# Seventeen single changes to a nanobody against Universal stress protein F

The target is Universal stress protein F from Alphaproteobacteria, possibly one domain of it. The binder is a nanobody (VHH) of 116 residues.

Target sequence: MYKKILVPMALDHGISPHTLEIAKALSAEGAEIVALHVYEMPQGSVSAYLDKDVVAEGFRAARTLLREKVSGLEGVQAEIVKGHTARTVIDFATQNKFDCIVIGSHEPGVSDYFLGSTASRVVRHAPCAVHVHRGL

Starting nanobody: QVQLVESGGGLVQPGGRLRLSCAASGFTFSRFEMQWYRQSPGTERELVAAIYAYSGSTDYGDSVKGRFTISRDNAKTTVYLEMNSLKPEDTATYYCSAWSGATEYWGRGTQVTVSS

This is the structural model for those sequences.
Amino acid sequence: MYKKILVPMALDHGISPHTLEIAKALSAEGAEIVALHVYEMPQGSVSAYLDKDVVAEGFRAARTLLREKVSGLEGVQAEIVKGHTARTVIDFATQNKFDCIVIGSHEPGVSDYFLGSTASRVVRHAPCAVHVHRGL
Amino acid sequence: QVQLVESGGGLVQPGGRLRLSCAASGFTFSRFEMQWYRQSPGTERELVAAIYAYSGSTDYGDSVKGRFTISRDNAKTTVYLEMNSLKPEDTATYYCSAWSGATEYWGRGTQVTVSS
């Protein structure tokens, strides 16, 4: 039973609440569960063109959606940070001493047979246990 | 019993500054996102600032960005709002709130009035 579980959440798809349900099932009594969304800023020359107001609205919309996903779930906090998804998940888990990460197995546009790039990097580099949910 | 007690409101001239405090008790403060909202008569309550529990990331309403700063002190279980360059439009009742998934707590509010 884990005491501090990180659940990275991508918000741009209809994500099943199964990862949060799995985290609850793996949790000890009184465990902390943190639903984390990493907001990836546009990179390179595209970021130079973006209006700061558009970026701020996107971050706020992601914040709102994340809060909706966790609403009503006892013991689940929402967190949103800016950064590169896999690196940020790994660093967040390390810095805050998480003992488990529950993550989905694939990203948009990736074959069902392959682990997505975020999940692959998290499995290889996580400072703690990783539970990978492989929903088809 | 949960309490959120705001303080530091008052009357201030345009261009002035105030520091609001919200003392929290009765819950695990370090696990909650803390927020400041405000409401003027005849308007809907609007988000002023938020600070996340773990990351310390902050978010601000567009009308206060660059002028207000939210911070938290987990050891004192207190959240702050530093308000600079105050305008008459900032006149409102300011509410402290705490949120964690299924749970949301609200303070009673403190009045801020910006008037010449």

Residues are numbered sequentially along each chain, not by an antibody scheme. Everything here is computed, not measured: the structures are models, and each change in binding reflects how a structure predictor rates the interface.

The modelled site on the target has three parts. One is a helical face rich in arginine, with R60, R63 and R67, and V70 at its end. Beside it run strands carrying E32, V34, Q77, A78, E79 and I80, with F92 and N96 on a nearby helix. The third is the loop from S71 to V76. In the starting nanobody, CDR1 places R31 by the target's E32 and E33 by its R63 and R67. CDR2 lies along E79, with Y52 reaching R63 and Y54 reaching E32, V34 and F92. CDR3 sets W99 against R67, V70 and A78, while G101 and A102 meet the loop.

Each variant below is compared with the parent, meaning the best design so far.

## 1. S100Q

S100 is in CDR3, where its small hydroxyl side chain makes only slight contact with the target's V76 and Q77. The change to glutamine keeps the position polar but adds length.

The variant is predicted to stabilize the complex, and Q100 enters the parent. Q100 now packs against G75 and Q77, and neighboring G101 gains a backbone hydrogen bond with G72. The longer side chain probably helps by covering more of the loop.

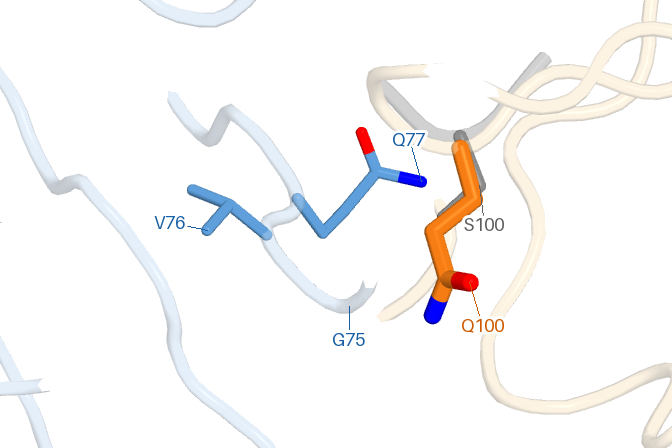
S100Q in CDR3, with the target's G75, V76 and Q77 in blue, the old side chain in gray and the new one in orange. Dashes in these pictures mark polar contacts in a single prediction; the text follows the consensus of the predictions, so the two can differ.

## 2. W99F

W99, also in CDR3, packs against the target's R67, V70, Q77 and A78, and its backbone hydrogen-bonds to Q77. Phenylalanine keeps an aromatic ring but is smaller.

This change is predicted to be very harmful, so W99 stays. F99 keeps only faint contact with R67 and Q77, and the G101 bond to G72 disappears. The smaller ring likely fails to fill the space that tryptophan occupies.

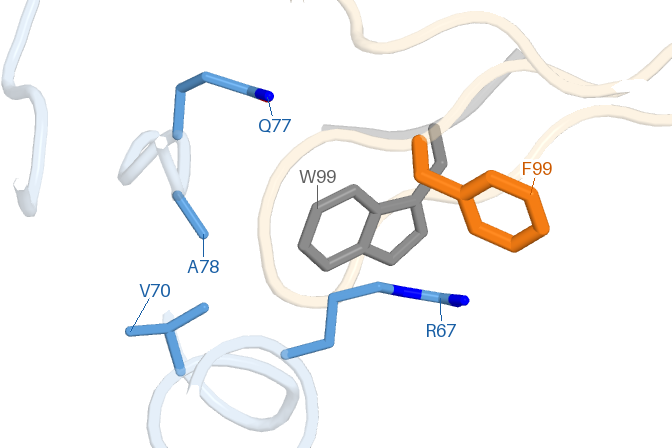
W99F in CDR3, shown with the target's R67, V70, Q77 and A78.

## 3. Y52F

Y52 in CDR2 hydrogen-bonds to the target's R63 and packs on R63, E79 and I80. The change to phenylalanine removes just the hydroxyl.

The predicted effect is close to nil, and the parent is unchanged. F52 gives up the hydrogen bond but keeps the packing and adds A78. The bond to R63 therefore seems to contribute little, perhaps because the packing survives without it.

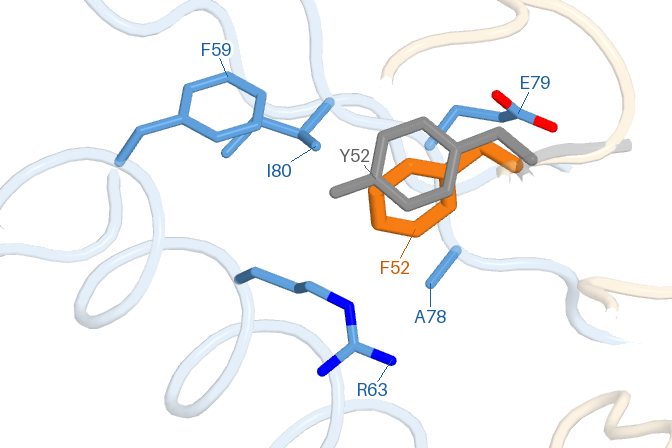
Y52F in CDR2, shown with the target's F59, R63, A78, E79 and I80.

## 4. Q100V

The next change returns to Q100, which packs on the target's G75 and Q77. Valine is shorter and cannot hydrogen-bond through its side chain.

The variant is predicted to destabilize the complex severely, and Q100 is kept. The model no longer settles on a reliable placement, so there are no new contacts to interpret. Since the small but polar S100 was placed well enough, the loss of polarity is a likelier culprit than the loss of length.

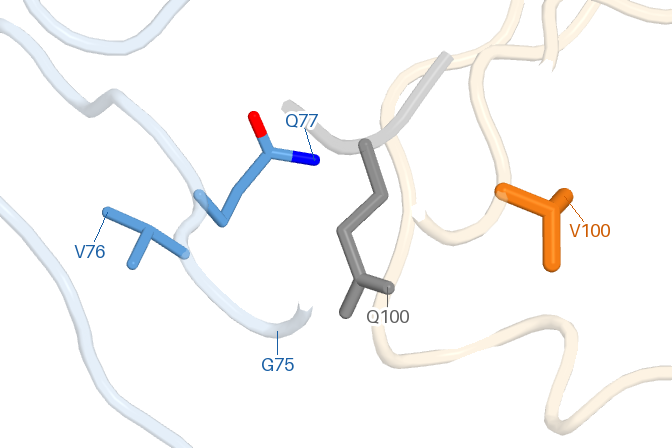
Q100V laid onto the pose of the earlier design, with the target's G75, V76 and Q77.

## 5. Q35W

Q35, at the CDR1 end of the binder's surface, only grazes the target's R67. Tryptophan puts a much larger, aromatic side chain there.

The prediction is strongly unfavorable, and the parent stands. W35 does pack on R67, but W99 loses its contacts with Q77 and G101 loses its bond to G72. The added bulk probably disturbs CDR3, costing more than the new contact returns.

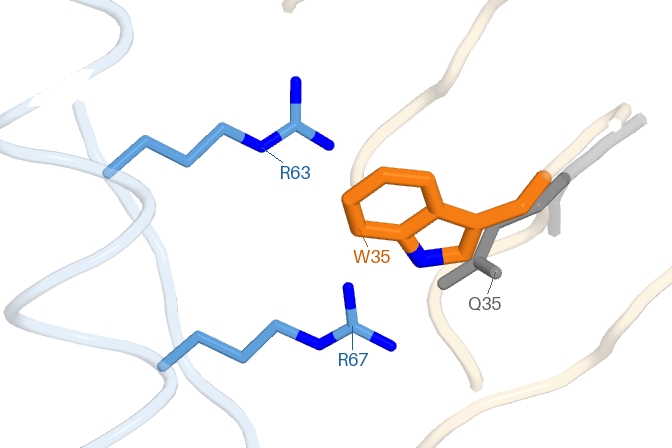
Q35W in CDR1, shown with the target's R63 and R67.

## 6. F32L

F32 in CDR1 has only light contact with the target's Q77. Leucine remains hydrophobic but lacks the aromatic ring.

Despite that modest contact, the change is predicted to be very harmful, and F32 remains. The model finds no dependable pose for L32. The contacts do not explain so large an effect; the ring may matter more for holding the nanobody's own loop in shape.

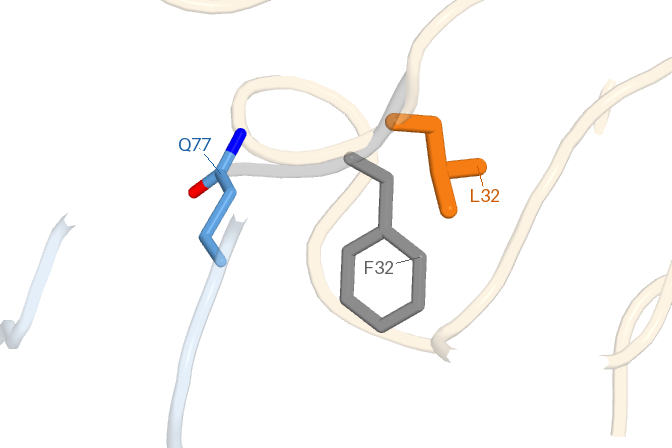
F32L in CDR1, shown with the target's Q77.

## 7. G101L

G101 in CDR3 has no side chain, and its backbone hydrogen-bonds with the backbones of the target's G72 and V76. Leucine introduces a bulky hydrophobic group.

The complex is predicted to be strongly destabilized, and the parent keeps its glycine. Again the binding pose becomes unreliable. A likely reason is that a large side chain does not fit where the two backbones come so close.

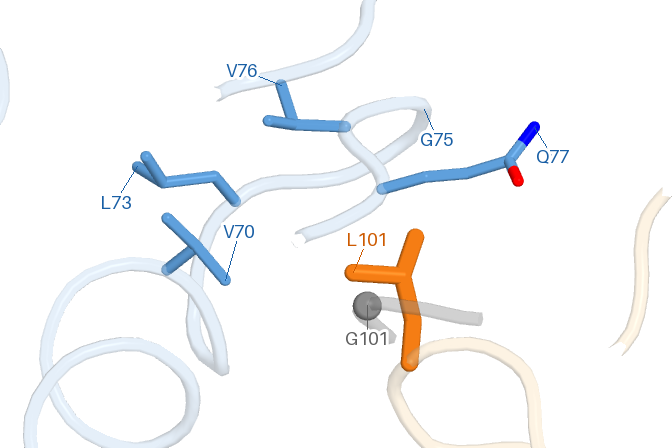
G101L in CDR3, shown with the target's V70, L73, G75, V76 and Q77.

## 8. Y52M

Y52 comes up again, with its hydrogen bond to the target's R63 and its packing on R63, E79 and I80. Methionine replaces the ring with a flexible, unbranched chain.

This variant is predicted to be helpful, and M52 joins the parent. The hydrogen bond goes, the packing on all three residues stays, and Q100 loses its contact with G75. Methionine's flexibility may suit this surface, but the contacts do not really show why it does better than phenylalanine.

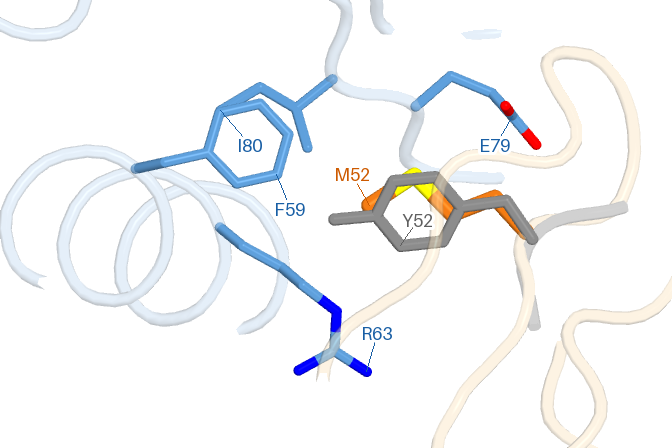
Y52M in CDR2, shown with the target's F59, R63, E79 and I80.

## 9. W99F

The tryptophan change is repeated, now with M52 in the background. W99 again packs on the target's R67, V70, Q77 and A78, with a backbone hydrogen bond to Q77.

The variant is once more predicted to be far less stable, and W99 is retained. F99 packs on R67 alone, and G101 loses its bond to G72 while A102 gains one to S71. The same inference holds in both backgrounds: phenylalanine is too small to cover this patch.

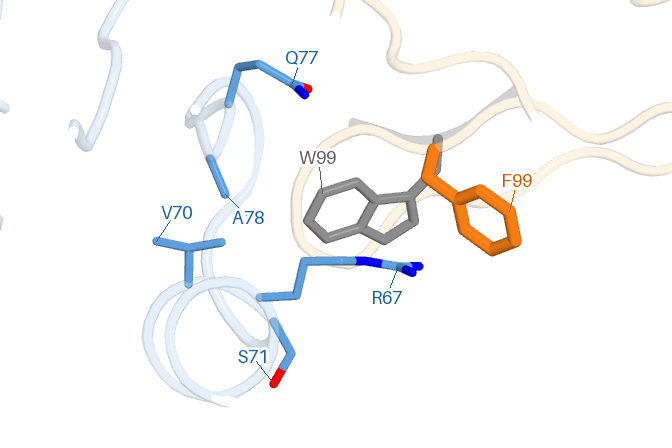
W99F in the M52 background, shown with the target's R67, V70, S71, Q77 and A78.

## 10. R31F

R31 in CDR1 packs on the target's E32, its side chain hydrogen-bonds to the backbone of G30, and its own backbone bonds to Q77. Phenylalanine trades a positive charge for an aromatic ring.

The change is predicted to be harmful, though not drastically, and R31 stays. F31 keeps the backbone bond and even packs more widely, on E32, G75, V76 and Q77. The extra packing probably cannot make up for losing a positive charge beside the acidic E32.

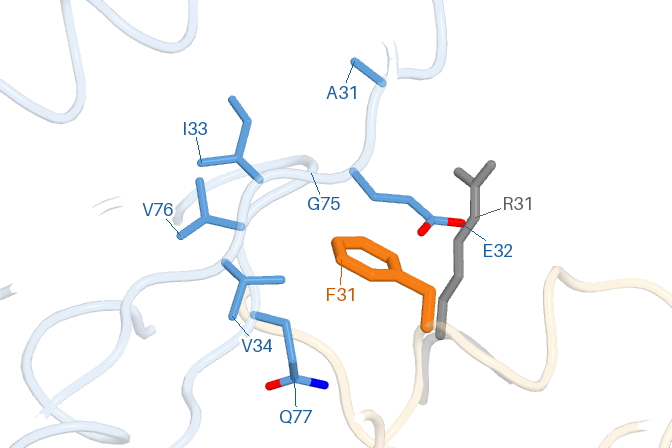
R31F in CDR1, shown with the target's A31, E32, I33, V34, G75, V76 and Q77.

## 11. E33D

E33 in CDR1 forms salt bridges with the target's R63 and R67. Aspartate has the same charge on a shorter side chain.

The complex is predicted to be greatly destabilized, and the parent is unchanged. D33 makes neither salt bridge and instead lies near E79, another acid, while A53 loses its backbone bond to that residue. The shorter reach likely leaves the negative charge in an unfavorable place.

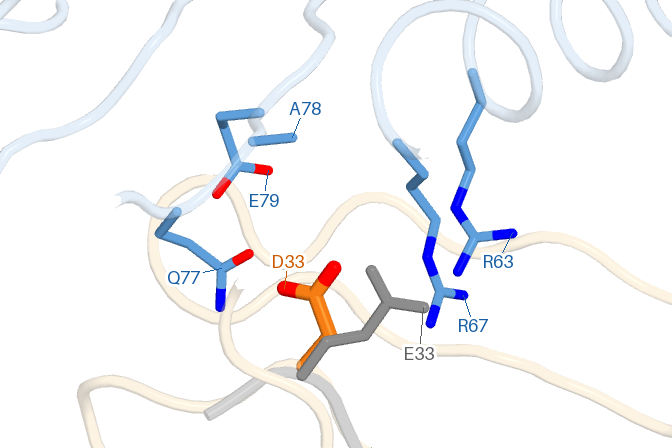
E33D in CDR1, shown with the target's R63, R67, Q77, A78 and E79.

## 12. Y54I

Y54 in CDR2 hydrogen-bonds to the target's E32 and packs on E32, V34, Q77, E79 and F92, while its backbone bonds to E79. Isoleucine is smaller, branched and wholly hydrophobic.

The variant is predicted to stabilize the complex, and I54 enters the parent. The contacts with E32 and Q77 are lost, but I54 still packs on V34, E79 and F92, adds N96, and keeps the backbone bond. A compact aliphatic group probably suits the hydrophobic surface of V34 and F92.

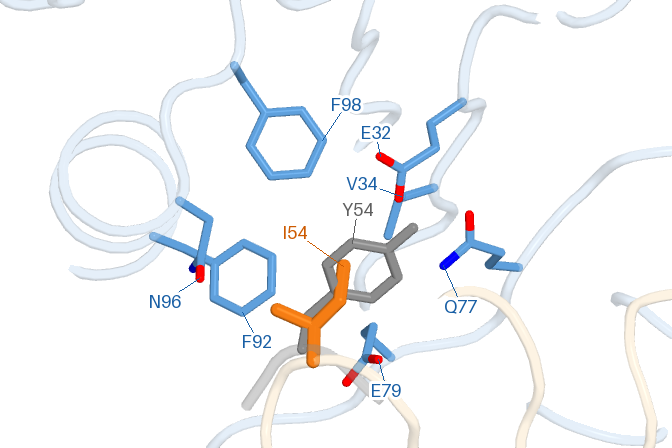
Y54I in CDR2, shown with the target's E32, V34, Q77, E79, F92, N96 and F98.

## 13. Q100R

Q100 packs on the target's G75 and Q77. Arginine is longer and adds a positive charge.

The change is predicted to be harmless, without a gain, so Q100 remains. R100 keeps Q77 but drops G75, while the binder's E104 picks up a salt bridge with R67. Arginine's polarity may be what makes it tolerable here, as valine was not.

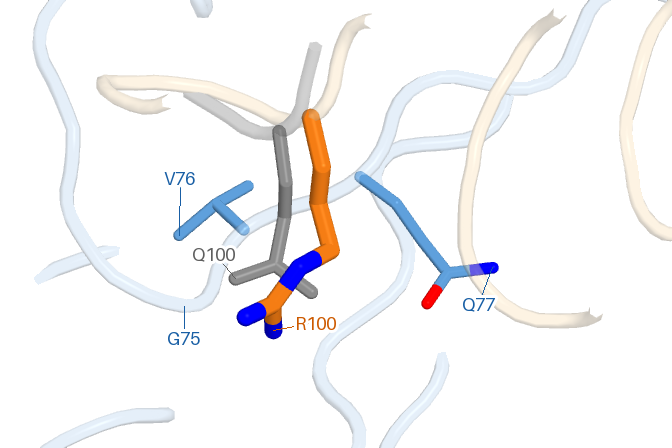
Q100R in CDR3, shown with the target's G75, V76 and Q77.

## 14. I51L

I51 in CDR2 just reaches the target's R63. Leucine is the same size, with its branch placed differently.

Predicted binding hardly moves, and the parent stands. L51 has no lasting contact with the target, and G101 loses its bond to G72 while W99 gains packing on S71. So similar a side chain in so peripheral a spot would be expected to matter little.

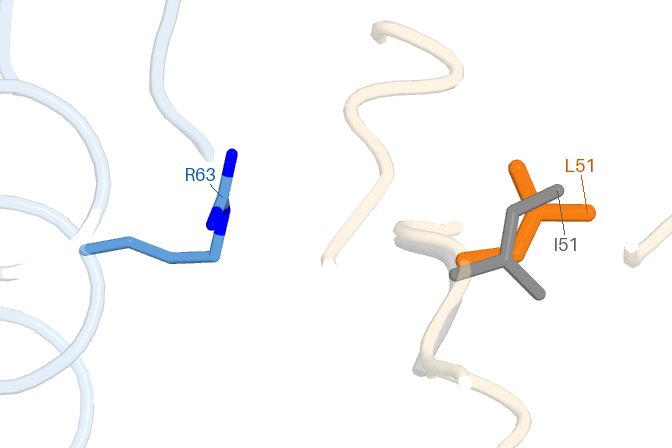
I51L in CDR2, shown with the target's R63.

## 15. A102R

A102 in CDR3 packs on the target's G72 and E74, and its backbone bonds with that of L73. Arginine brings length and positive charge.

The variant is predicted to be about as stable as the parent, which is kept. R102 does form a salt bridge with E74 and adds a backbone bond with S71, but G101 loses its own with G72. The gains and the loss may roughly cancel.

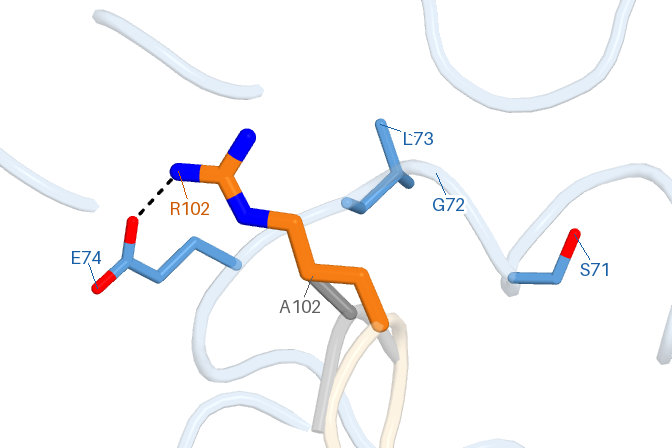
A102R in CDR3, shown with the target's S71, G72, L73 and E74.

## 16. E33S

E33 still holds its salt bridges with the target's R63 and R67. Serine is small and uncharged.

This change is predicted to be harmless, and the parent does not change. S33 has no steady contact with the target, yet E104 gains a salt bridge with R67. That may offset part of the loss, and a neutral serine also avoids placing a negative charge near E79, as aspartate did.

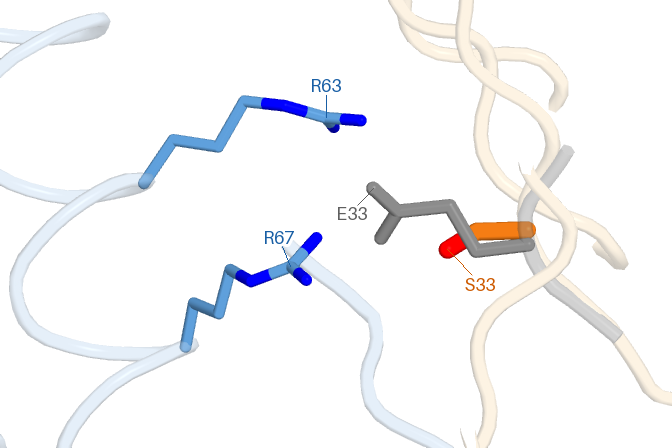
E33S in CDR1, shown with the target's R63 and R67.

## 17. A102M

A102 again starts from packing on the target's G72 and E74 and a backbone bond with L73. Methionine is longer and hydrophobic.

The predicted difference is negligible, and A102 is retained. M102 adds packing on L73, but its backbone bond shifts to S71 and G101 loses the one with G72. As with arginine, extra contact at the loop may be balanced by lost bonding.

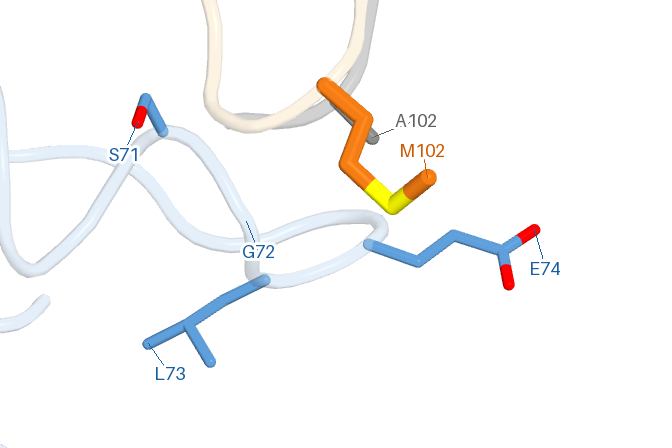
A102M in CDR3, shown with the target's S71, G72, L73 and E74.

## What this target wants from a binder

The best design carries three changes from the start, S100Q, Y52M and Y54I, and is predicted to bind far better than the starting nanobody.

Final nanobody: QVQLVESGGGLVQPGGRLRLSCAASGFTFSRFEMQWYRQSPGTERELVAAIMAISGSTDYGDSVKGRFTISRDNAKTTVYLEMNSLKPEDTATYYCSAWQGATEYWGRGTQVTVSS

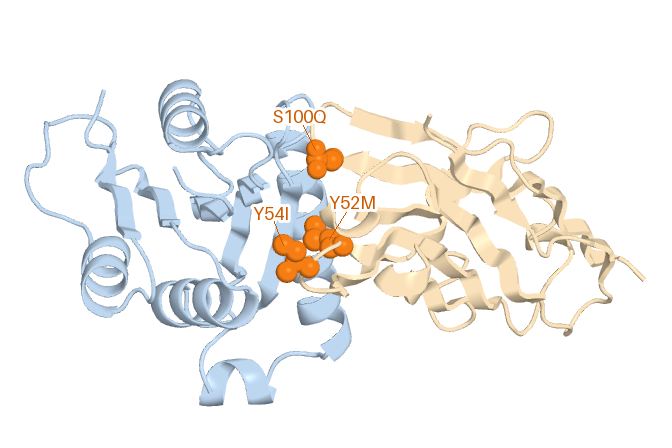
The whole final complex, with the target in pale blue, the binder in pale orange and the side chains that differ from the start as orange spheres.

The predictions favor a large aromatic anchor in CDR3: W99 covers the target's R67, V70 and A78, and phenylalanine failed there in two backgrounds. Next to it, position 100 favors a polar side chain. Glutamine beat serine, arginine matched glutamine, and valine was very poor. G101 is best left as glycine, judging by leucine alone, whereas position 102 accepts alanine, arginine or methionine about equally.

In CDR2, position 52 favors flexible hydrophobic packing over a hydrogen bond to R63, and position 54 favors a compact aliphatic group against V34 and F92.

In CDR1, a positive charge at position 31 suits the acidic E32. Position 33 is less settled. Glutamate pairs well with R63 and R67, and aspartate was very harmful, yet serine was harmless in a parent that already had I54, so the salt bridges may not be essential. The predictions also advise against bulk at position 35 and against replacing F32 with leucine, even though both residues hardly meet the target.